# Side chains at the interface of a minibinder and limonene-1,2-epoxide hydrolase

Target, limonene-1,2-epoxide hydrolase: MAISAALDREALSVVEKLRDATNAHDLEAIVAQFSPAYINQTPAHPSRGFTGPHQVRENWRRILNAVPDLRAHIIRCATSGATVWSEWEMVGTRLDGQPHRMVGIVVFTVDTGLITEATFYLEPVQDRAGTVSAAVGSLLGDLAPSSEPAPSEGKPS

Starting minibinder: SSEATERIKAMVREILARLKARIDANADDDDDDDDDDDKVKYYQVKNLLDIVENSPDDEAPILIARLLRALRVNGLI

Co-folded model of the target and the binder:
Amino acid sequence: MAISAALDREALSVVEKLRDATNAHDLEAIVAQFSPAYINQTPAHPSRGFTGPHQVRENWRRILNAVPDLRAHIIRCATSGATVWSEWEMVGTRLDGQPHRMVGIVVFTVDTGLITEATFYLEPVQDRAGTVSAAVGSLLGDLAPSSEPAPSEGKPS
Amino acid sequence: SSEATERIKAMVREILARLKARIDANADDDDDDDDDDDKVKYYQVKNLLDIVENSPDDEAPILIARLLRALRVNGLI
């Protein structure tokens, strides 16, 4: 239906403007995509949620300063009306030479040309050895510091 | 696009120019407030105009209606 497609286009356009502004390292253009009533949620870290574009500006200013070659990529996305479900990768080099890589999902809500809400599941890539079985075991079984899992538990390679 | 659509776009461009001039005139204000009414209005309307300008013809009437509503809500028309 034409109204559904128009809403999809509006939502996607704003999220793409955010990506482009990020890649231009244009802090004013980044903040401009956000509503004064913006709500930011980080469900894996619930105390880190915030409201309003002031915190958006502070967060992105620090990130852009710390990672001067930062690039943001939308790997894939899907739209449903005012909502954009997007998979992101952010890459660059921190000032101390260490790699910076964040991956995950961000769900945006757009209303009348501005982002009004976003839920971030975007996390640093952890370059740690181990198998998925070991990771699940650690998640479910570690009620207190315990012995390390057996080193050769099932590391395929 | 229709003649009416092009007239609406031209009106919006004039509104954006006036908002930009007001923003620029206040640029030396040391209050860099992200809630600045003129800045919020400018970027909201600019985003909507950009979307209209890049939309297929069958979506344009809906997007123009949304743009006009945003102008009215912001007191710009």

All structures and effects on binding described here came from computer predictions, not laboratory experiments.

## The surface around the target's Glu10 and Thr112

The first mutant combined Leu48→Tyr in the binder's second helix with Ala70→Leu in its third. Leu48 had packed against the target's Glu10, Thr112 and Gly113, while Ala70 only grazed Thr112. By the model, the mutant was more likely to bind, and it became the working design. Tyr48 kept the packing and added a hydrogen bond to Glu10, and Leu70 brushed Thr112 and Leu114. Elsewhere, binder Tyr43 gained a hydrogen bond to target Asp26, so the gain had several possible sources.

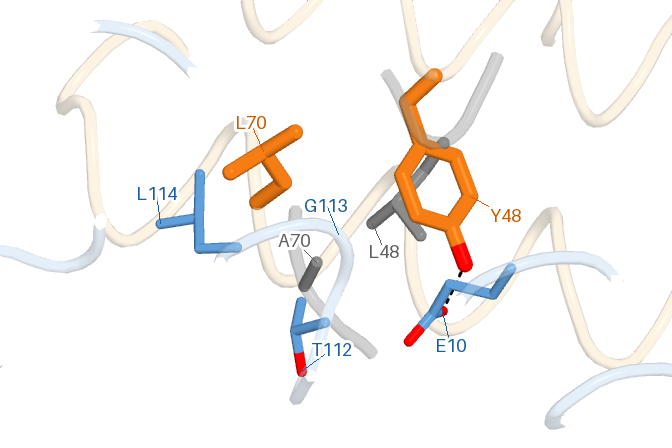
Leu48→Tyr and Ala70→Leu by the target's Glu10, Thr112, Gly113 and Leu114, with old side chains gray, new ones orange and target residues blue. Only one of the repeated predictions is pictured each time, with dashes for its possible hydrogen bonds; the discussion ignores those that don't recur across predictions.

## The flanks of the binder's second and third helices

Ile51→Arg and Asp58→Phe were tested together. Ile51 had rested on the target's Ser13, and Asp58 had hardly reached its Ala2. The model rated this mutant far less likely to bind than the working design and could not place it reliably on the target. A positive charge near the target's Arg9 may have been unwelcome, but the phenylalanine could equally have been responsible.

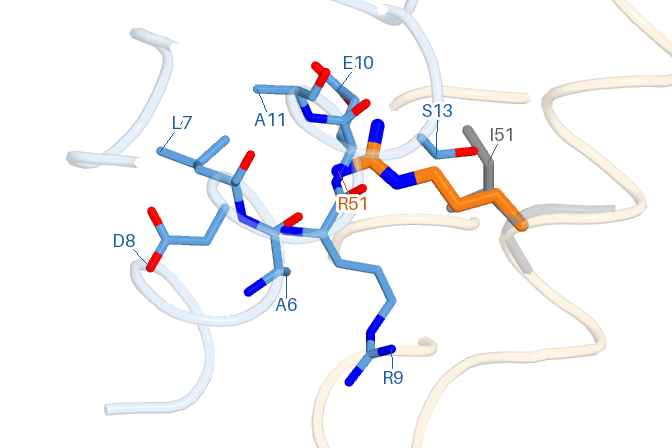
Ile51→Arg, overlaid on the working design's pose, near the target's Arg9, Glu10 and Ser13.

The next mutant carried Val40→Trp and Glu59→Ile. Val40 had contacted the target's Ala32, while Glu59 lay against Ala5 and Ala6 and formed a salt bridge with Arg9. The predicted likelihood of binding fell sharply. Ile59 kept the packing but could not pair with a charge. Trp40 lay against the target's Val31, Pro36 and Pro53, and binder Tyr43 lost its bond to target Asp26. Either the missing salt bridge or displacement by the bulky ring could explain the fall.

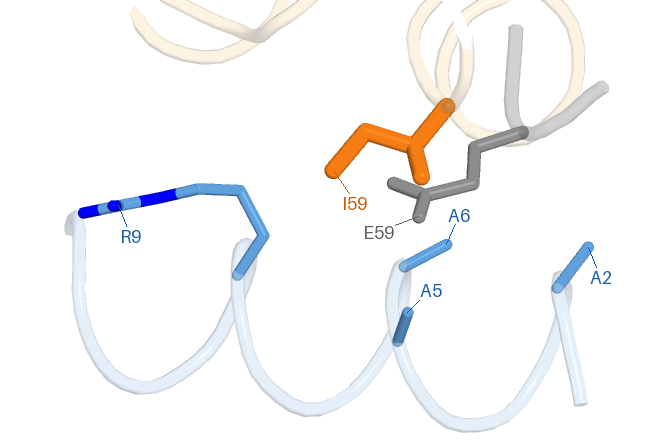
Glu59→Ile beside the target's Ala5, Ala6 and Arg9.

Tyr43→Trp changed a residue that hydrogen-bonded to the target's Asp26 and lay across Glu28, Ala29 and Ala32. Binding became less likely in the model. Tryptophan covered the same residues but made no bond to Asp26, suggesting that the tyrosine hydroxyl supplied something aromatic packing alone did not.

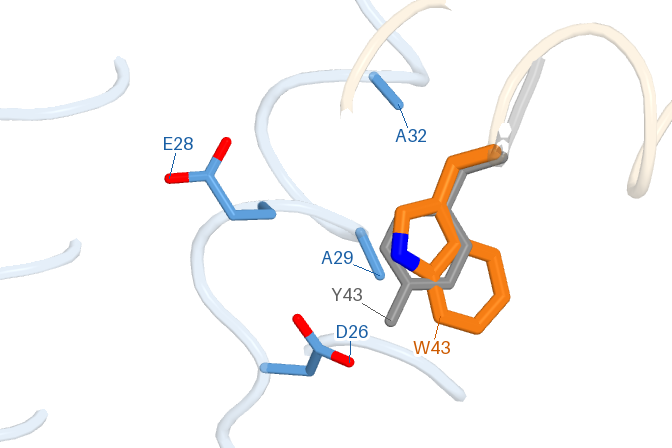
Tyr43→Trp among the target's Asp26, Glu28, Ala29 and Ala32.

Arg66→Met replaced a third-helix residue that packed against the target's Leu7 and Glu10 and formed salt bridges with Glu10 and Asp111. This mutant was predicted to be less likely to bind. Methionine, long but neutral, only skimmed Glu10 and Thr112. This acidic patch apparently favored arginine's charge and reach.

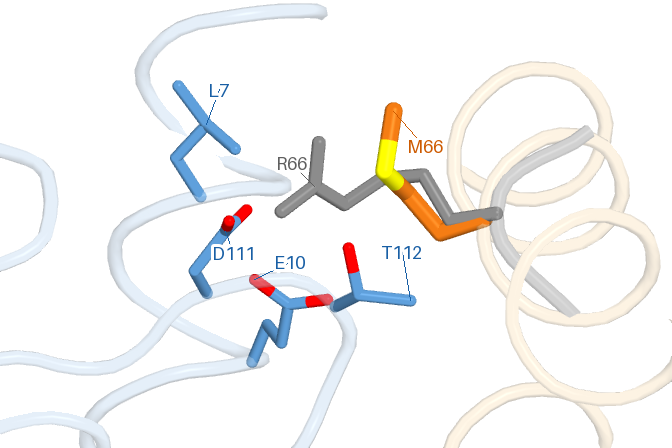
Arg66→Met near the target's Leu7, Glu10, Asp111 and Thr112.

Asp36→Tyr was paired with Ile62→Trp. Asp36 had sat against the target's similarly charged Glu28, and Ile62 against Ala2, Ile3 and Ala6. The model judged the mutant about as likely to bind, and the working design was retained. Tyr36 made no lasting contact. Trp62 covered the target's Ile3, Ala6 and Leu7, but binder Glu59 and Leu63 lost some packing, so gains and losses may have cancelled.

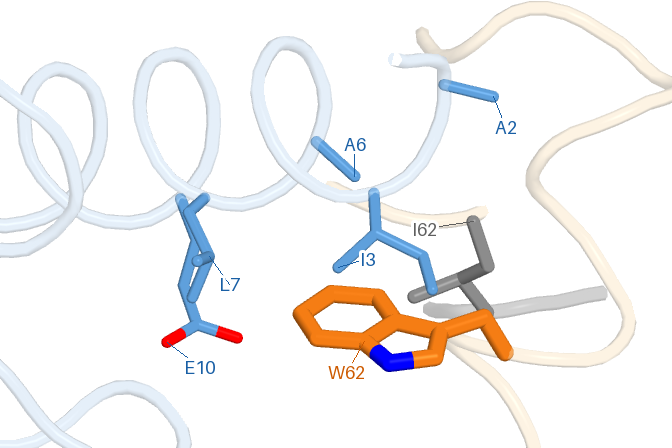
Ile62→Trp against the target's Ile3, Ala6 and Leu7.

## The binder's third helix and its neighbors

Val73→Met altered a residue with no consistent target contact. This mutant was more likely to bind, by the model, and took over as the working design. Met73 packed against the target's Thr112, and elsewhere binder Asp36 gained a salt bridge with target Arg57. As the only substitution, methionine earned the credit, probably because its long, flexible side chain crossed a gap that valine could not.

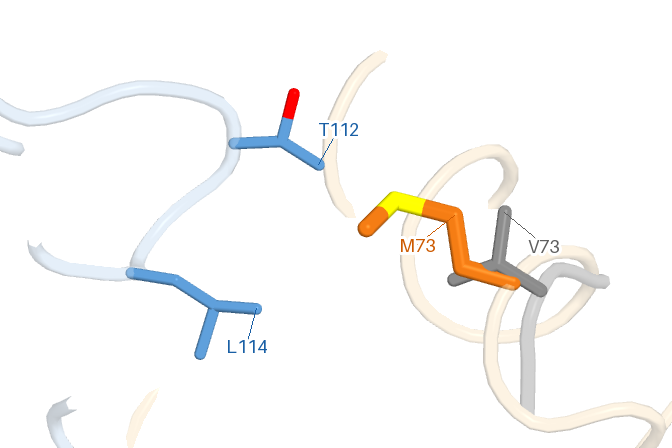
Val73→Met near the target's Thr112 and Leu114.

Ile62→Met came with Arg69→His. Ile62 had covered the target's Ala2, Ile3 and Ala6, while Arg69 formed a salt bridge with Asp111 and leaned on Thr112. The modelled chance of binding dropped. Met62 merely brushed Ala6, and His69, shorter and mostly uncharged, lost the bridge and scarcely met Thr112. Both sites loosened, so neither could be blamed alone.

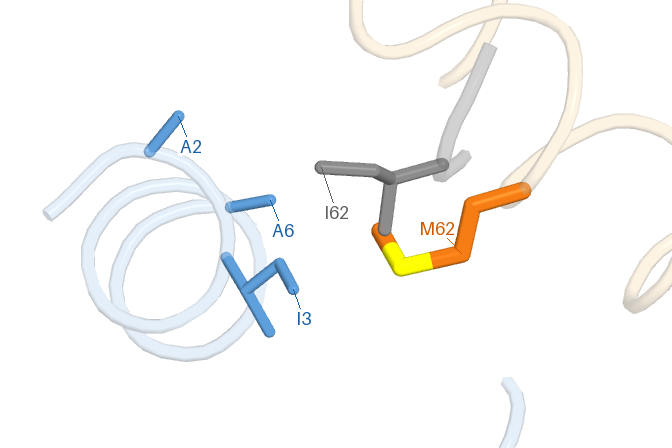
Ile62→Met beside the target's Ala2, Ile3 and Ala6.

Asp58→Gly and Arg66→Glu changed a residue at the fringe of the target's Ala2 and the arginine bridging its Glu10 and Asp111. The model found the result much less likely to bind. Glu66 hydrogen-bonded to Thr112 but brought a negative charge up to both acidic residues. Repulsion fit the earlier, smaller loss with neutral methionine, although Gly58, still hardly touching Ala2, may also have destabilized the binder's helix.

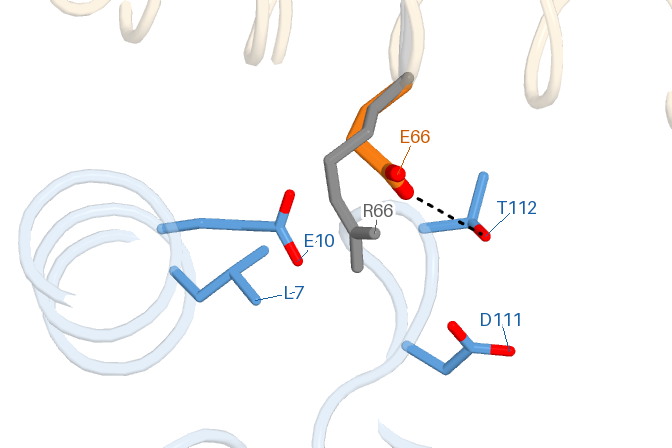
Arg66→Glu facing the target's Glu10, Asp111 and Thr112.

Another mutant joined Asn47→Asp to Arg69→Phe. Asn47 had packed against the target's Lys17, and Arg69 had paired with Asp111. Binding was predicted to be far less likely, and no dependable arrangement of the complex emerged. Phenylalanine could not replace a salt bridge, but without a trustworthy structure its effect could not be separated from that of the new aspartate.

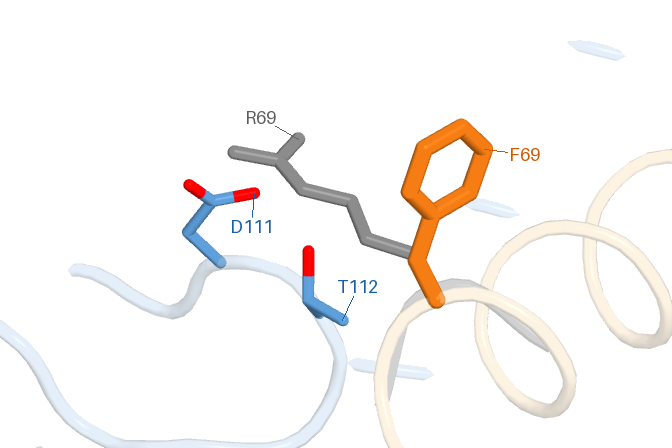
Arg69→Phe, overlaid on the working design's pose, near the target's Asp111 and Thr112.

Asn54→Tyr and Arg69→Tyr replaced a residue that grazed the target's Arg9 and, again, the partner of its Asp111. Here the model showed a large fall in the likelihood of binding. Tyr54 still only grazed Arg9, Tyr69 barely reached Thr112, and binder Ile62 lost part of its packing. Every mutant lacking Arg69 had fared worse, which implicated that residue, though each carried a second substitution.

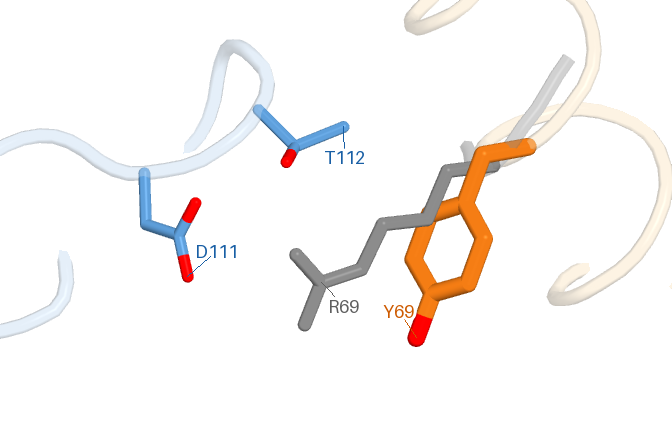
Arg69→Tyr by the target's Asp111 and Thr112.

## Along the binder's second helix

Tyr48→Met removed the ring that hydrogen-bonded to the target's Glu10 and packed against Glu10, Thr112 and Gly113. The predicted chance of binding was essentially unchanged, and Tyr48 stayed. Met48 kept only the packing on Glu10. The hydrogen bond therefore seemed dispensable, a warning against crediting it with the first mutant's gain.

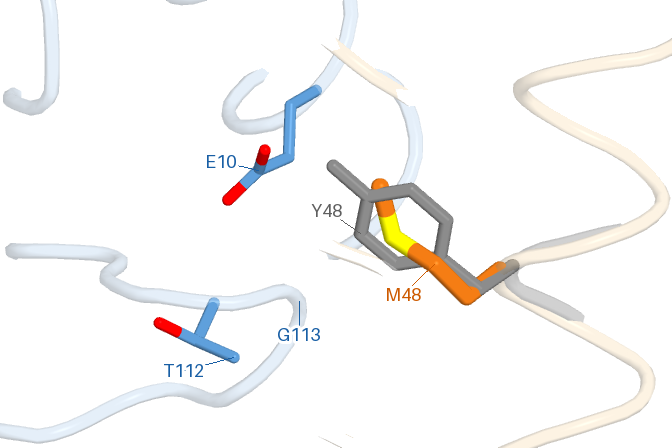
Tyr48→Met near the target's Glu10, Thr112 and Gly113.

Asp50→Trp was combined with Leu70→Thr. Asp50 had formed a salt bridge with the target's Lys17, and Leu70 had packed against Leu114. According to the model, the pair made binding less likely. Trp50 lay against Lys17 without balancing its charge, while the smaller Thr70 left Leu114 and only brushed Thr112. Either loss might have mattered.

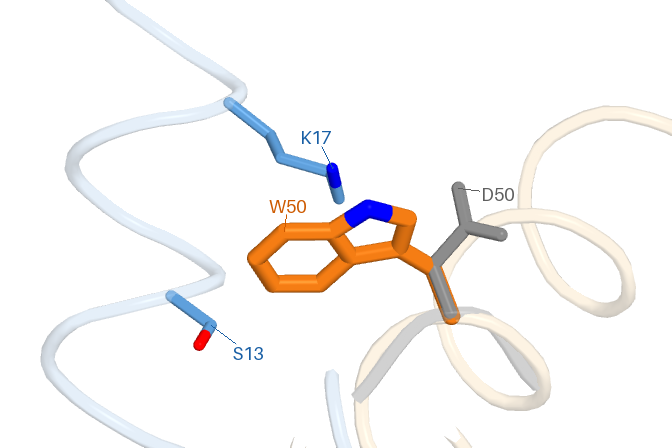
Asp50→Trp beside the target's Ser13 and Lys17.

Gln44→Phe changed a side chain that contacted the target's Ala32 and Leu114 and hydrogen-bonded to the backbone of Ala32. The mutant was far less likely to bind, by the model, which found no convincing way to seat it. One plausible reading was that a broad, rigid ring did not fit a space suited to a slender, flexible chain.

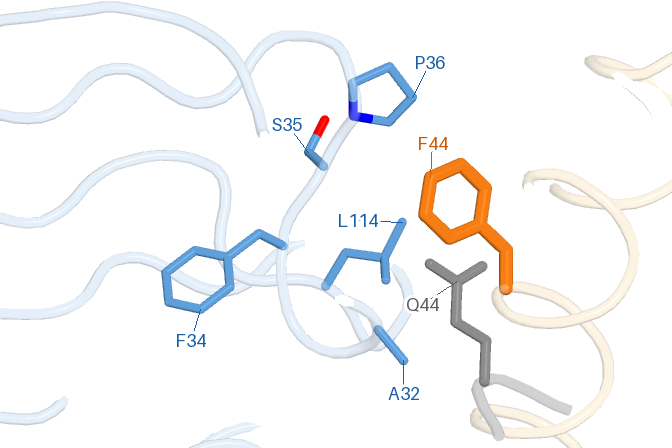
Gln44→Phe near the target's Ala32, Phe34, Pro36 and Leu114.

Asp36→Lys and Ile51→Leu were introduced together. Asp36 had lain close to the target's acidic Glu28 while forming a salt bridge with Arg57, and Ile51 had packed against Arg9 and Ser13. The modelled likelihood of binding rose, making this mutant the working design. Lys36 touched both Glu28 and Arg57, exchanging one like-charge neighbor for another and giving up the bridge. Leu51 packed against Arg9 and Glu10. Relief of repulsion from Glu28 or a better leucine fit may have helped, but the contacts did not clearly explain the gain.

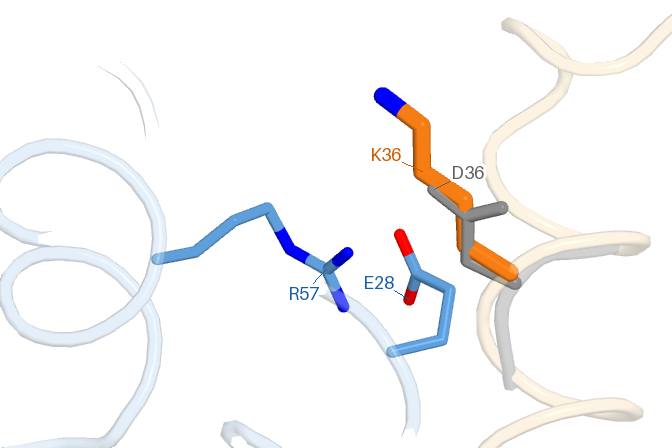
Asp36→Lys between the target's Glu28 and Arg57.

Asp32→Ser and Gln44→Lys changed a binder loop residue with no stable contact and the glutamine bonded to the backbone of the target's Ala32. The model saw little difference in the chance of binding, and neither substitution was kept. Ser32 also made no stable contact. Lys44 lost the hydrogen bond but still packed against Ala32 and Leu114, suggesting that shape mattered more here than the bond.

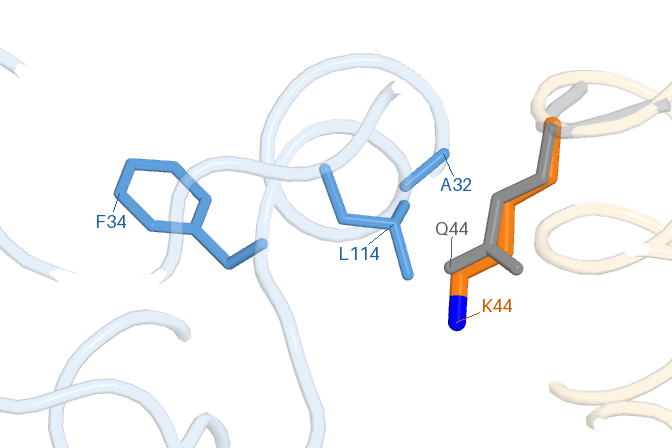
Gln44→Lys by the target's Ala32, Phe34 and Leu114.

Gln44→Lys was then paired with Asp58→Glu, at a position just brushing the target's Ala2. Once more binding was about as likely in the model, leaving the working design in place. Glu58 remained marginal, and Lys44 again packed against the target's Ala32 and Leu114, supporting the idea that a long, unbranched chain could stand in for glutamine.

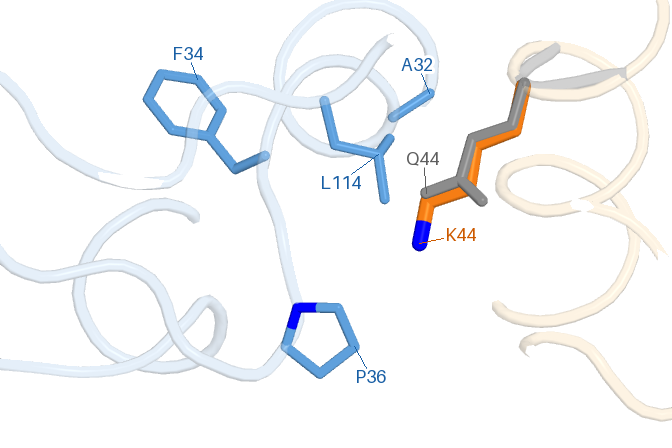
Gln44→Lys near the target's Ala32, Phe34, Pro36 and Leu114.

Lys36→Arg accompanied Gln44→Val. Lys36 had touched the target's Glu28 and Arg57, and Gln44 had spanned Ala32 and Leu114. This combination was predicted to be less likely to bind. Arg36 kept its packing on Glu28 but not on Arg57, whose like charge remained close. Val44 reached Ala32 but not Leu114. Valine may have been too short, though the arginine's share was unknown.

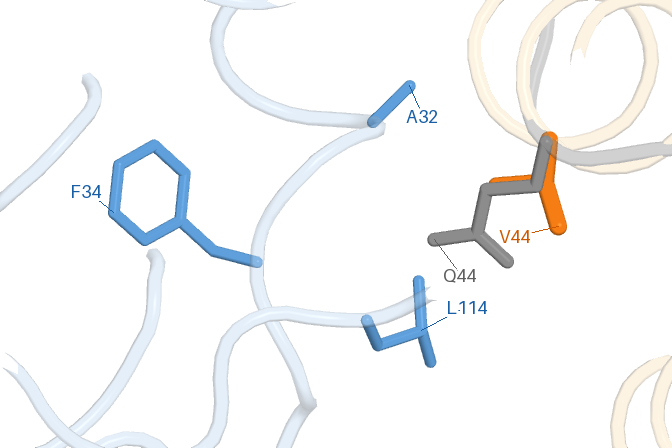
Gln44→Val beside the target's Ala32, Phe34 and Leu114.

## The contact with the target's N-terminus

Ile62→Val and Leu71→Met changed the residue covering the target's Ala2, Ile3 and Ala6 and one with no regular target contact. The modelled chance of binding held about level, and the working design stood. Val62 kept Ile3 and Ala6, while Met71 made no lasting contact either. Touching Ala2 appeared to be optional.

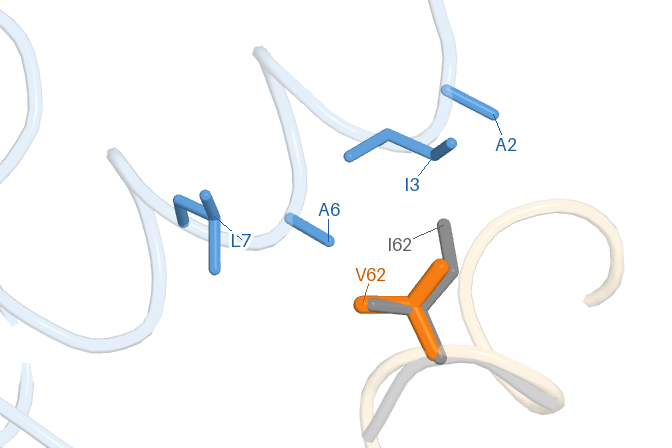
Ile62→Val against the target's Ala2, Ile3, Ala6 and Leu7.

## The interface as a whole

The best design carried Asp36→Lys, Leu48→Tyr, Ile51→Leu, Ala70→Leu and Val73→Met. By the model, it was far more likely to bind than the starting minibinder, and its interface was predicted with confidence.

Its sequence: SSEATERIKAMVREILARLKARIDANADDDDDDDDKDDKVKYYQVKNYLDLVENSPDDEAPILIARLLRLLRMNGLI

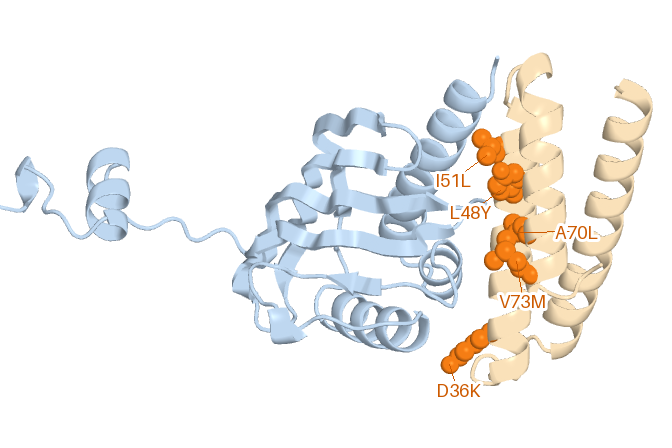
The final complex, with the target pale blue, the binder pale orange and side chains that differ from the start as orange spheres.

The predictions favored a binder that matched the target's charges. The clearest case was arginine at binder position 66, facing the target's Glu10 and Asp111. Evidence from double mutants also supported binder Glu59 opposite target Arg9, and binder Asp50 opposite target Lys17. It supported binder Arg69 too, although in the best design that residue packed on target Thr112 without its earlier salt bridge.

On the binder's second helix, the predictions favored tyrosine at 43, bonding to the target's Asp26, and a long, slim glutamine or lysine at 44, spanning the target's Ala32 and Leu114. Position 48 accepted tyrosine or methionine, while Lys36 and Leu51 were supported only as a pair. On the third helix, they favored methionine at 73 reaching the target's Thr112, and were consistent with leucine at 70 against its Leu114. Position 62 tolerated isoleucine, valine or tryptophan covering the target's Ile3 and Ala6.

The predictions argued against neutralizing or reversing the charge at 66, placing tryptophan at 43 or phenylalanine at 44 and, less directly, exchanging any of the salt-bridging residues for aromatic or hydrophobic ones.